# Mutating a minibinder against a grass pentatricopeptide repeat protein

The target is a pentatricopeptide repeat-containing protein from Poaceae, possibly a single domain of it: MVLERNTKCCLSAPAGATVFECLMEAGKLDEVYRLMWRMIDQGIVLDTISCSCIFEALCEAGRTADANQLRVFAKEKGFEADGETYCMLVQGFGRQGKRKEGKAVLDEMLDLGFIPNIASYNRLLGGLHK

The starting binder has 89 residues: MLEERLEELLEKMKELVEEGDSDNLEKFMDYFEEYVKVYRKLNGLSKKDKIYARIVYNSKKGYAIINFSFPGLPPEVLVFTRDPEEFLQ

Modelled complex:
Amino acid sequence: MVLERNTKCCLSAPAGATVFECLMEAGKLDEVYRLMWRMIDQGIVLDTISCSCIFEALCEAGRTADANQLRVFAKEKGFEADGETYCMLVQGFGRQGKRKEGKAVLDEMLDLGFIPNIASYNRLLGGLHK
Amino acid sequence: MLEERLEELLEKMKELVEEGDSDNLEKFMDYFEEYVKVYRKLNGLSKKDKIYARIVYNSKKGYAIINFSFPGLPPEVLVFTRDPEEFLQ
């Protein structure tokens, strides 16, 4: 039997690259965005490492607005992002010169109680004003 | 009926993995999403019952692995492979 459905034989998480890692390596960010949107819509929560990689890839590609839309959609479905995700979005908007958007995300981060230390806060603010 | 549908979906997913075509990823994910819907029905769950999943898909080597769990239920592993002996070693 090639196909197996059991609970006793669990392959380790690093057994191979995730579907999202493969799509990102192929430069298929539109497919990454759509697939993640579909997963959120179906109530499927990806592991923290996969989520971090996706947000980072979108932000680095100048698609911070898309990454933020995924965060907002996930929040509507009951999934709150962690502080690292908020930091990535603020930095991404700062790199793109989108000060208003970055400030809104930073304010939301603080309102949720994700309070960075003073050095980190100054870096986030400094990035938005450049 | 629902159990039979789950098995049917697993067989369809296995066939896509065995073909080894990278263009099959979208169809594979379509079947997994349907699997989740049927799985929820079978277990009295809804979209409120979030599923945590890690999905590995490698068309070149002909395998896929899905680790998933619902809170409060045992984790499950779905393994699709063209060559099961590679996973025994």
């Amino acid at each position: 039997m090639v196909l197996e459905r059991n609970t006793k034989c669990c392959l380790s998480a690093p057994a191979g690259a995730t579907v999202f890692e493969c799509l990102m390596e192929a430069g298929k960010l539109d497919e990454v965005y759509r697939l993640m949107w579909r997963m959120i819509d179906q109530g499927i929560v990806l592991d923290t490492i996969s989520c971090s990689c996706i947000f980072e890839a979108l932000c680095e590609a100048g698609r911070t607005a898309d990454a933020n839309q995924l965060r907002v959609f996930a929040k509507e479905k009951g999934f709150e992002a962690d502080g690292e995700t908020y930091c990535m979005l603020v930095q991404g908007f700062g790199r793109q010169g989108k000060r208003k958007e970055g400030k809104a995300v930073l304010d939301e981060m603080l309102d949720l109680g994700f309070i960075p230390n003073i050095a980190s806060y100054n870096r986030l603010l400094g990035g938005l004003h450049k | 009926m629902l159990e039979e549908r789950l098995e049917e979906l697993l067989e369809k997913m296995k066939e896509l993995v065995e073909e080894g075509d990278s263009d099959n990823l979208e169809k594979f994910m379509d079947y997994f999403e349907e699997y989740v819907k049927v799985y929820r029905k079978l277990n009295g769950l809804s979209k409120k019952d979030k599923i945590y999943a890690r999905i590995v898909y490698n068309s070149k080597k002909g395998y896929a692995i899905i680790n998933f769990s619902f809170p409060g239920l045992p984790p499950e592993v779905l393994v699709f492979t063209r060559d099961p002996e590679e996973f025994l070693q």

The binder's first strand pairs with the target's backbone at G43, V45 and V19. Its second helix covers hydrophobic target residues, including L23 and M39, and meets the target's R38. Its third strand lies along the target's N-terminal loop.

All structures and outcomes here are computed predictions, not measurements. Every mutation is in the binder, and each trial builds on the best design so far, the current lead.

## Trial 1: E33H and K50Q

The mutations are E to H at position 33 and K to Q at position 50. E33 forms a salt bridge with target R38, while K50 rests on target V45, G78 and F79.

Predicted binding worsens, so the starting design stays. The mutant cannot be placed reliably on the target. Losing the charge that pairs with R38 is one plausible cause.

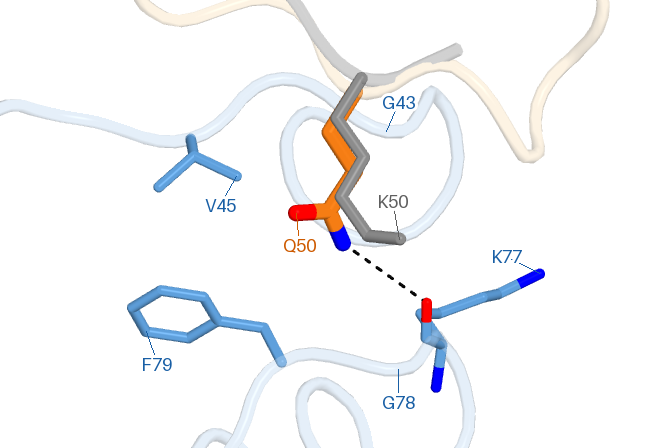
K50Q near target V45, G78 and F79, with the old side chain gray, the new one orange and target residues blue. Dashes in these pictures mark polar contacts in a single prediction; the description keeps to bonds found in a majority of the models.

## Trial 2: V77K and Q89N

Next come V to K at position 77 and Q to N at position 89. V77, on the third strand, touches target C10; Q89 has no lasting contact.

The pair is predicted to benefit binding and becomes the current lead. K77 lies against target C9, and binder V79 gains a backbone hydrogen bond to target L3, although contacts with target R5 disappear. N89 stays free, so the gain may reflect a resettling of the target's N-terminal loop.

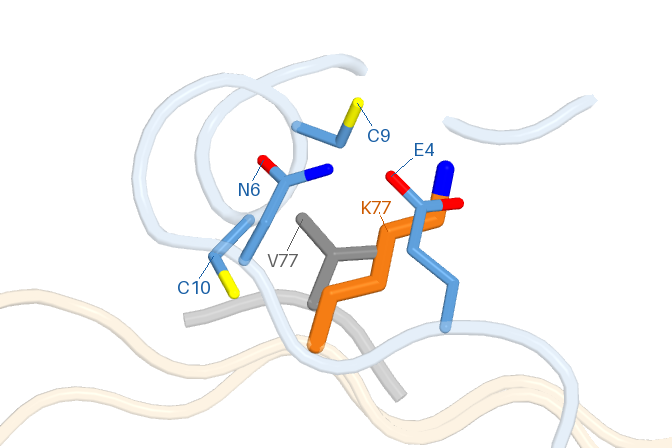
V77K near target E4, N6, C9 and C10.

## Trial 3: R54D and T81A

This trial changes R to D at position 54 and T to A at position 81. R54 touches target T18 and pairs with target D47. T81 bonds to the backbone of target M1 and touches target L3.

These mutations should make predicted binding much weaker, and both are dropped. No dependable complex emerges. An aspartate facing D47 may turn attraction into repulsion.

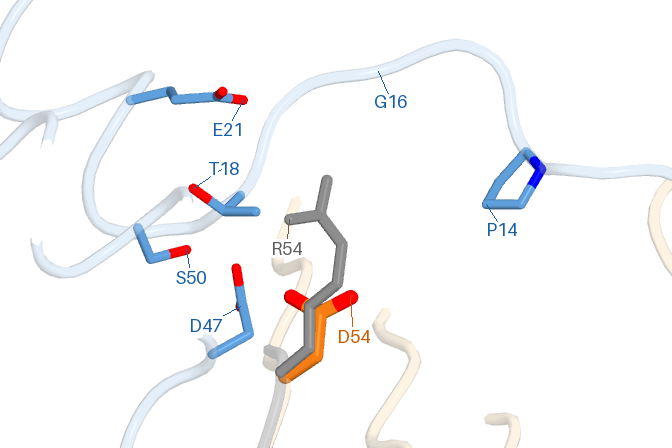
R54D near target T18, E21 and D47.

## Trial 4: R54F and K77V

Here R to F at position 54 accompanies K to V at position 77. R54 meets target T18 and D47, and K77 meets target C9.

The computed effect is strongly unfavorable, leaving the current lead in place. The binder's placement becomes uncertain. Removing a salt bridge and undoing part of trial 2 could both contribute.

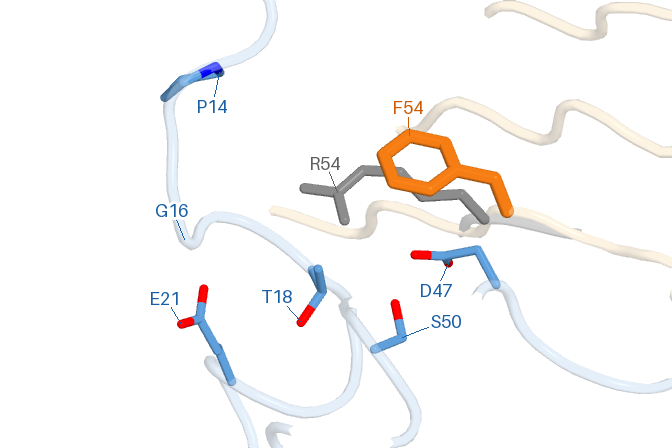
R54F near target T18, E21 and D47.

## Trial 5: R40F and I51V

The mutations are R to F at position 40 and I to V at position 51. R40 hydrogen-bonds to the backbone of target Q42. I51 pairs with target G43 and V45 and leans on target I44.

The mutant is expected to bind far less avidly than the current lead and is set aside. It finds no convincing fit, perhaps because phenylalanine cannot supply arginine's hydrogen bond and valine has less reach toward I44.

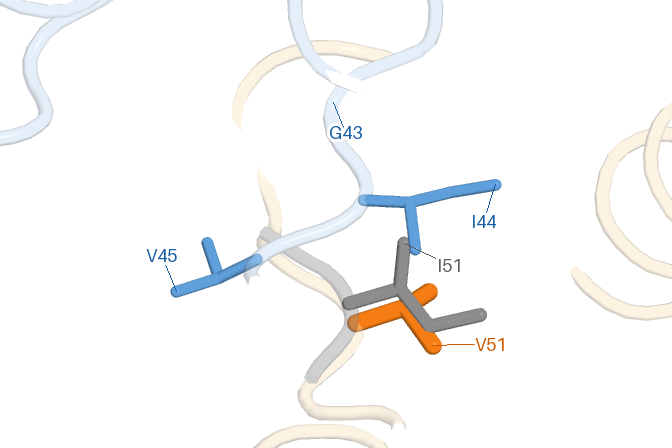
I51V near target G43, I44 and V45.

## Trial 6: I51M, V79W and T81H

This trial combines I to M at position 51, V to W at position 79 and T to H at position 81. I51 lies along target G43 to V45, while V79 and T81 make backbone bonds to target L3 and M1, respectively.

I read the prediction as a non-event for binding, and the current lead stays. M51 preserves isoleucine's contacts, W79 touches target E4, and H81 disengages. The two lost backbone bonds therefore look dispensable, unless another change compensates.

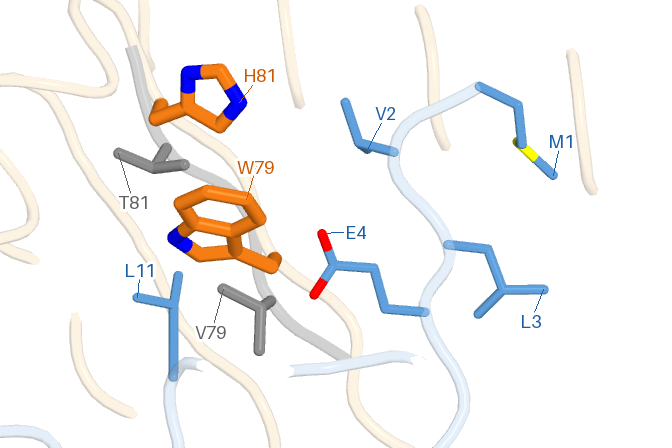
V79W and T81H near target M1 to E4 and L11.

## Trial 7: S22V, V56R and N67E

Next are S to V at position 22, V to R at position 56 and N to E at position 67. Only V56 has a steady partner, target G16.

Predicted binding improves greatly, and all three carry forward. V22 nestles against target C22 and A26, R56 reaches target A15 and G16, and E67 makes no lasting contact. Binder D23 gains a salt bridge with target K28, while binder R54 loses its bridge with target D47. The added hydrophobic contact may help, but no mutation can take sole credit.

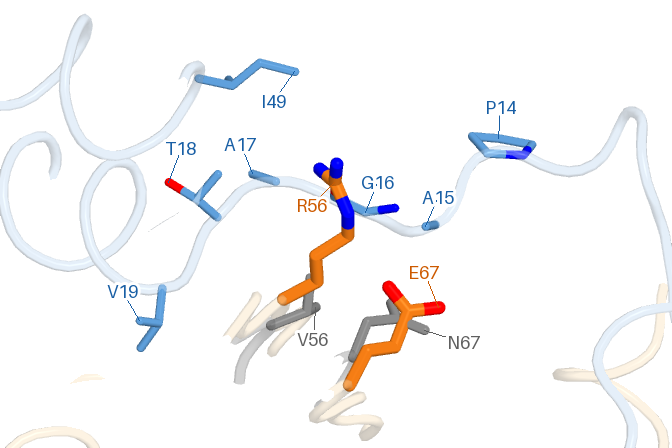
V56R and N67E near target P14 to V19 and I49.

## Trial 8: E33Q, K47Y and I55V

The changes are E to Q at position 33, K to Y at position 47 and I to V at position 55. E33 and K47 form salt bridges with target R38 and D41, respectively, and I55 holds target V19.

The set is predicted to be detrimental to binding and is discarded. Q33 and Y47 only graze the target, whereas V55 keeps its contacts, which points toward the lost charge pairs.

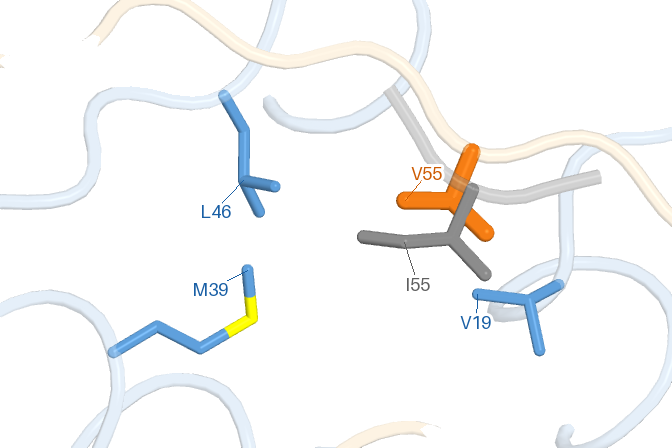
I55V near target V19, M39 and L46.

## Trial 9: E11A and L25S

Here E to A at position 11 joins L to S at position 25. E11 has no steady partner; L25 covers target V19 and L23.

The pair should make modelled binding much weaker, so the current lead stands. A11 remains unengaged, and S25 scarcely reaches the target. A small polar side chain probably leaves this hydrophobic patch poorly covered.

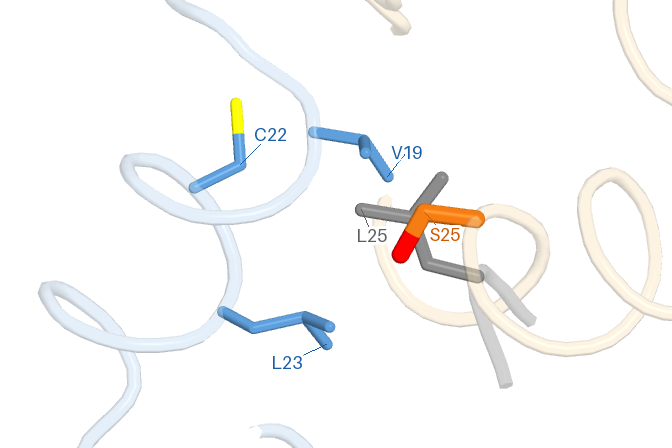
L25S near target V19, C22 and L23.

## Trial 10: E18K, A53G and L88I

This trial changes E to K at position 18, A to G at position 53 and L to I at position 88. A53 makes backbone bonds with target V45 and D47, L88 brushes target E4, and E18 has no stable contact.

The predicted effect is highly unfavorable, and nothing is kept. No reliable arrangement appears. Glycine's flexibility may destabilize the pairing strand, though the other mutations could contribute.

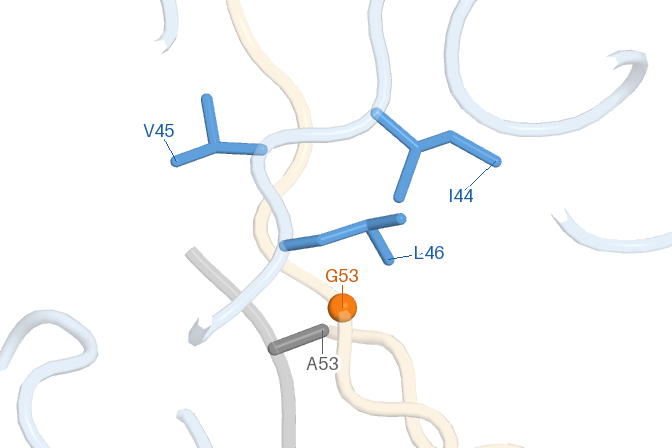
A53G near target I44, V45 and L46.

## Trial 11: A53V and R54S

The mutations are A to V at position 53 and R to S at position 54. A53 pairs with target V45 and D47, while R54 now touches D47 without a salt bridge.

This mutant is expected to bind more avidly and becomes the current lead. V53 keeps the backbone bonds and adds contact with target I44, and S54 still touches D47. Valine suits strands and hydrophobic neighbors, which may explain the gain. Arginine may have become replaceable once its bridge was gone.

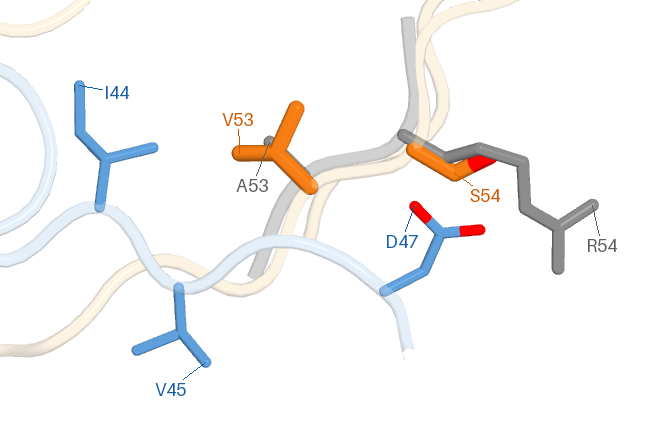
A53V and R54S near target I44, V45 and D47.

## Trial 12: M1G and K50R

Next come M to G at position 1 and K to R at position 50. Binder M1 has no steady partner. K50 touches target V45 and bonds to the backbone of target G78.

To my eye, predicted binding is essentially unchanged, and neither mutation is kept. R50 adds a hydrogen bond to the backbone of target K77, while G1 stays free. Lysine apparently serves well enough here.

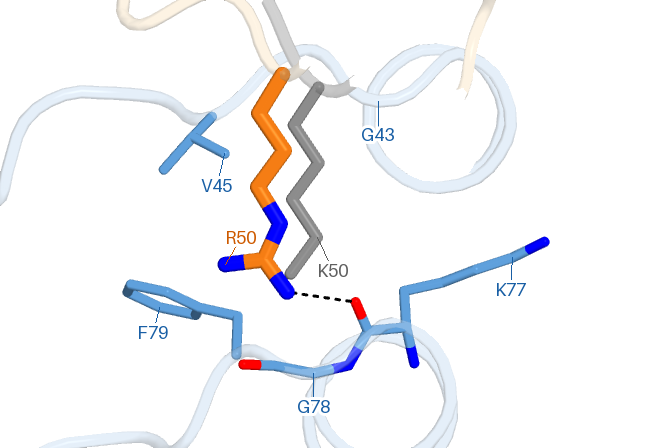
K50R near target V45, K77 and G78.

## Trial 13: E33F, Y52E and Y57F

This trial makes E to F at position 33, Y to E at position 52 and Y to F at position 57. E33 engages target R38 and Q42, Y52 covers target V45, and Y57 meets target A17, V19 and C22.

Computed binding worsens sharply, and the current lead remains. F33 touches a broad patch but cannot form glutamate's polar bonds. E52 hardly reaches V45, and F57 loses V19. Any of these losses could matter.

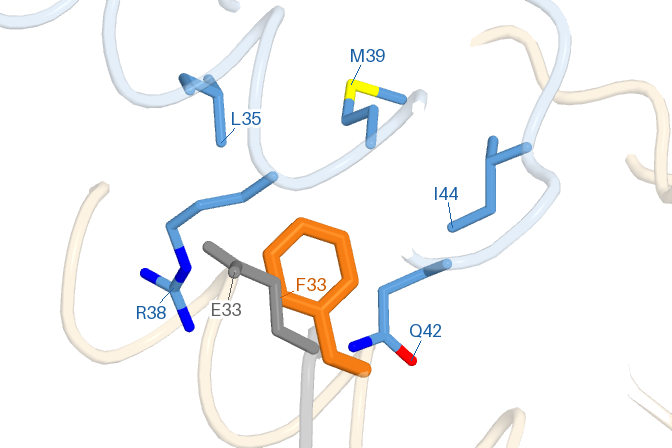
E33F near target L35, R38, M39, Q42 and I44.

## Trial 14: Y63D and L78S

Here Y to D at position 63 accompanies L to S at position 78. Y63 hydrogen-bonds to the backbone of target P14, and L78 skims target L3.

The pair is predicted to harm binding and is dropped. Neither new residue holds a contact. Aspartate lacks tyrosine's reach and hydrogen-bond donor, making the lost P14 bond a plausible cause.

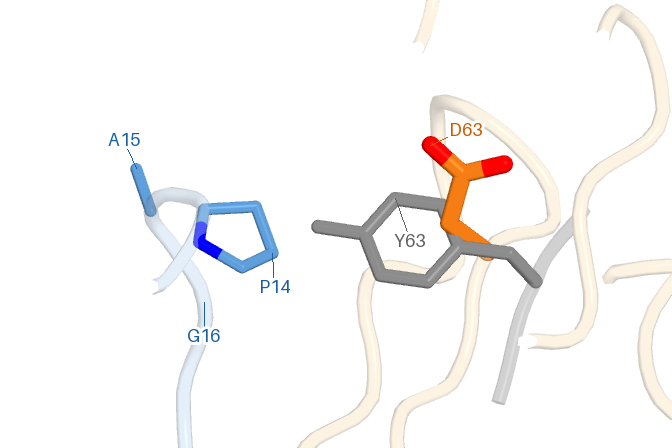
Y63D near target P14, A15 and G16.

## Trial 15: V22F and V79L

The mutations are V to F at position 22 and V to L at position 79. In the current lead, V22 only brushes target C22, L23 and A26, and V79 lightly meets target V2 to E4.

These changes should make predicted binding much weaker, and neither survives. F22 rests on C22, and L79 remains loose. Binder E26 loses its bridge to target K28, and binder E33 loses target Q42, suggesting that the bulky ring shifts the second helix.

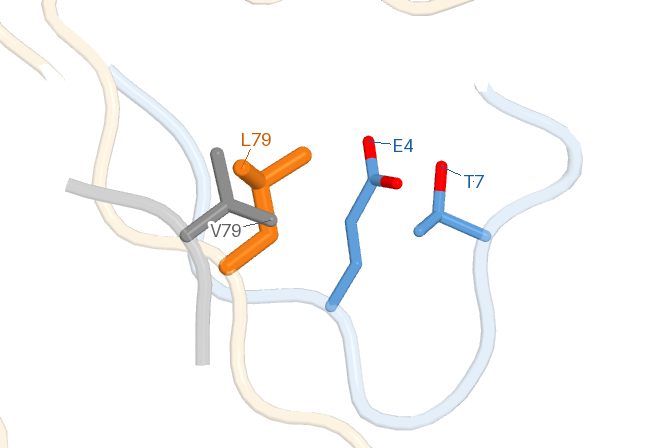
V79L near target E4 and T7.

## Trial 16: R40Y and F80T

This trial changes R to Y at position 40 and F to T at position 80. R40 bonds to the backbone of target Q42, while F80 grazes target M1 and L3.

The modelled effect is strongly unfavorable, so the current lead stays. There is no trustworthy complex to inspect. As in trial 5, losing R40 is a suspect, although replacing F80 might also disturb the binder's fold.

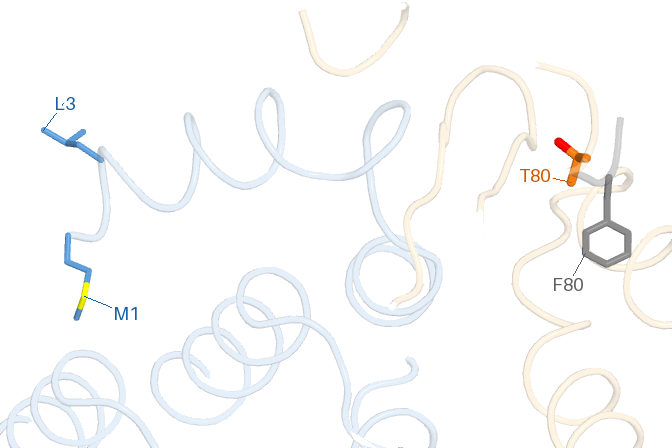
F80T near target M1 and L3.

## The resulting design

The best design comes from trial 11: MLEERLEELLEKMKELVEEGDVDNLEKFMDYFEEYVKVYRKLNGLSKKDKIYVSIRYNSKKGYAIIEFSFPGLPPEKLVFTRDPEEFLN

It carries S22V, A53V, R54S, V56R, N67E, V77K and Q89N, and is predicted to bind far better than the start. In its confidently modelled interface, binder R56 supplies the salt bridge to target D47.

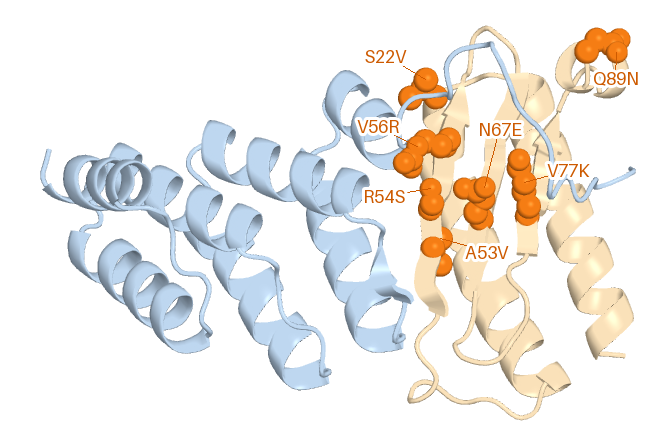
The final complex, with the target pale blue, the binder pale orange and side chains that differ from the start as orange spheres.

## What this target wants

The predictions favor a binder strand, positions 51 to 57, that pairs with the target's backbone and covers its V19, I44 and V45. Isoleucine or methionine fits binder position 51, valine suits 53, and tyrosines remain at 52 and 57. On the second helix, they favor hydrophobic L25 and M29, with a modest side chain at 22.

Around this core, they favor matched polar groups: binder E33 for target R38, binder K47 for target D41, and hydrogen-bond donors for the target's backbone at binder R40, Y63 and position 50, where lysine or arginine serves.

Because mutations came in groups, the cautions are inferences. The predictions argue against glycine at binder position 53, serine at 25, aromatic rings at 22 or 40, aspartate or phenylalanine at 54, and giving up the negative charge at 33.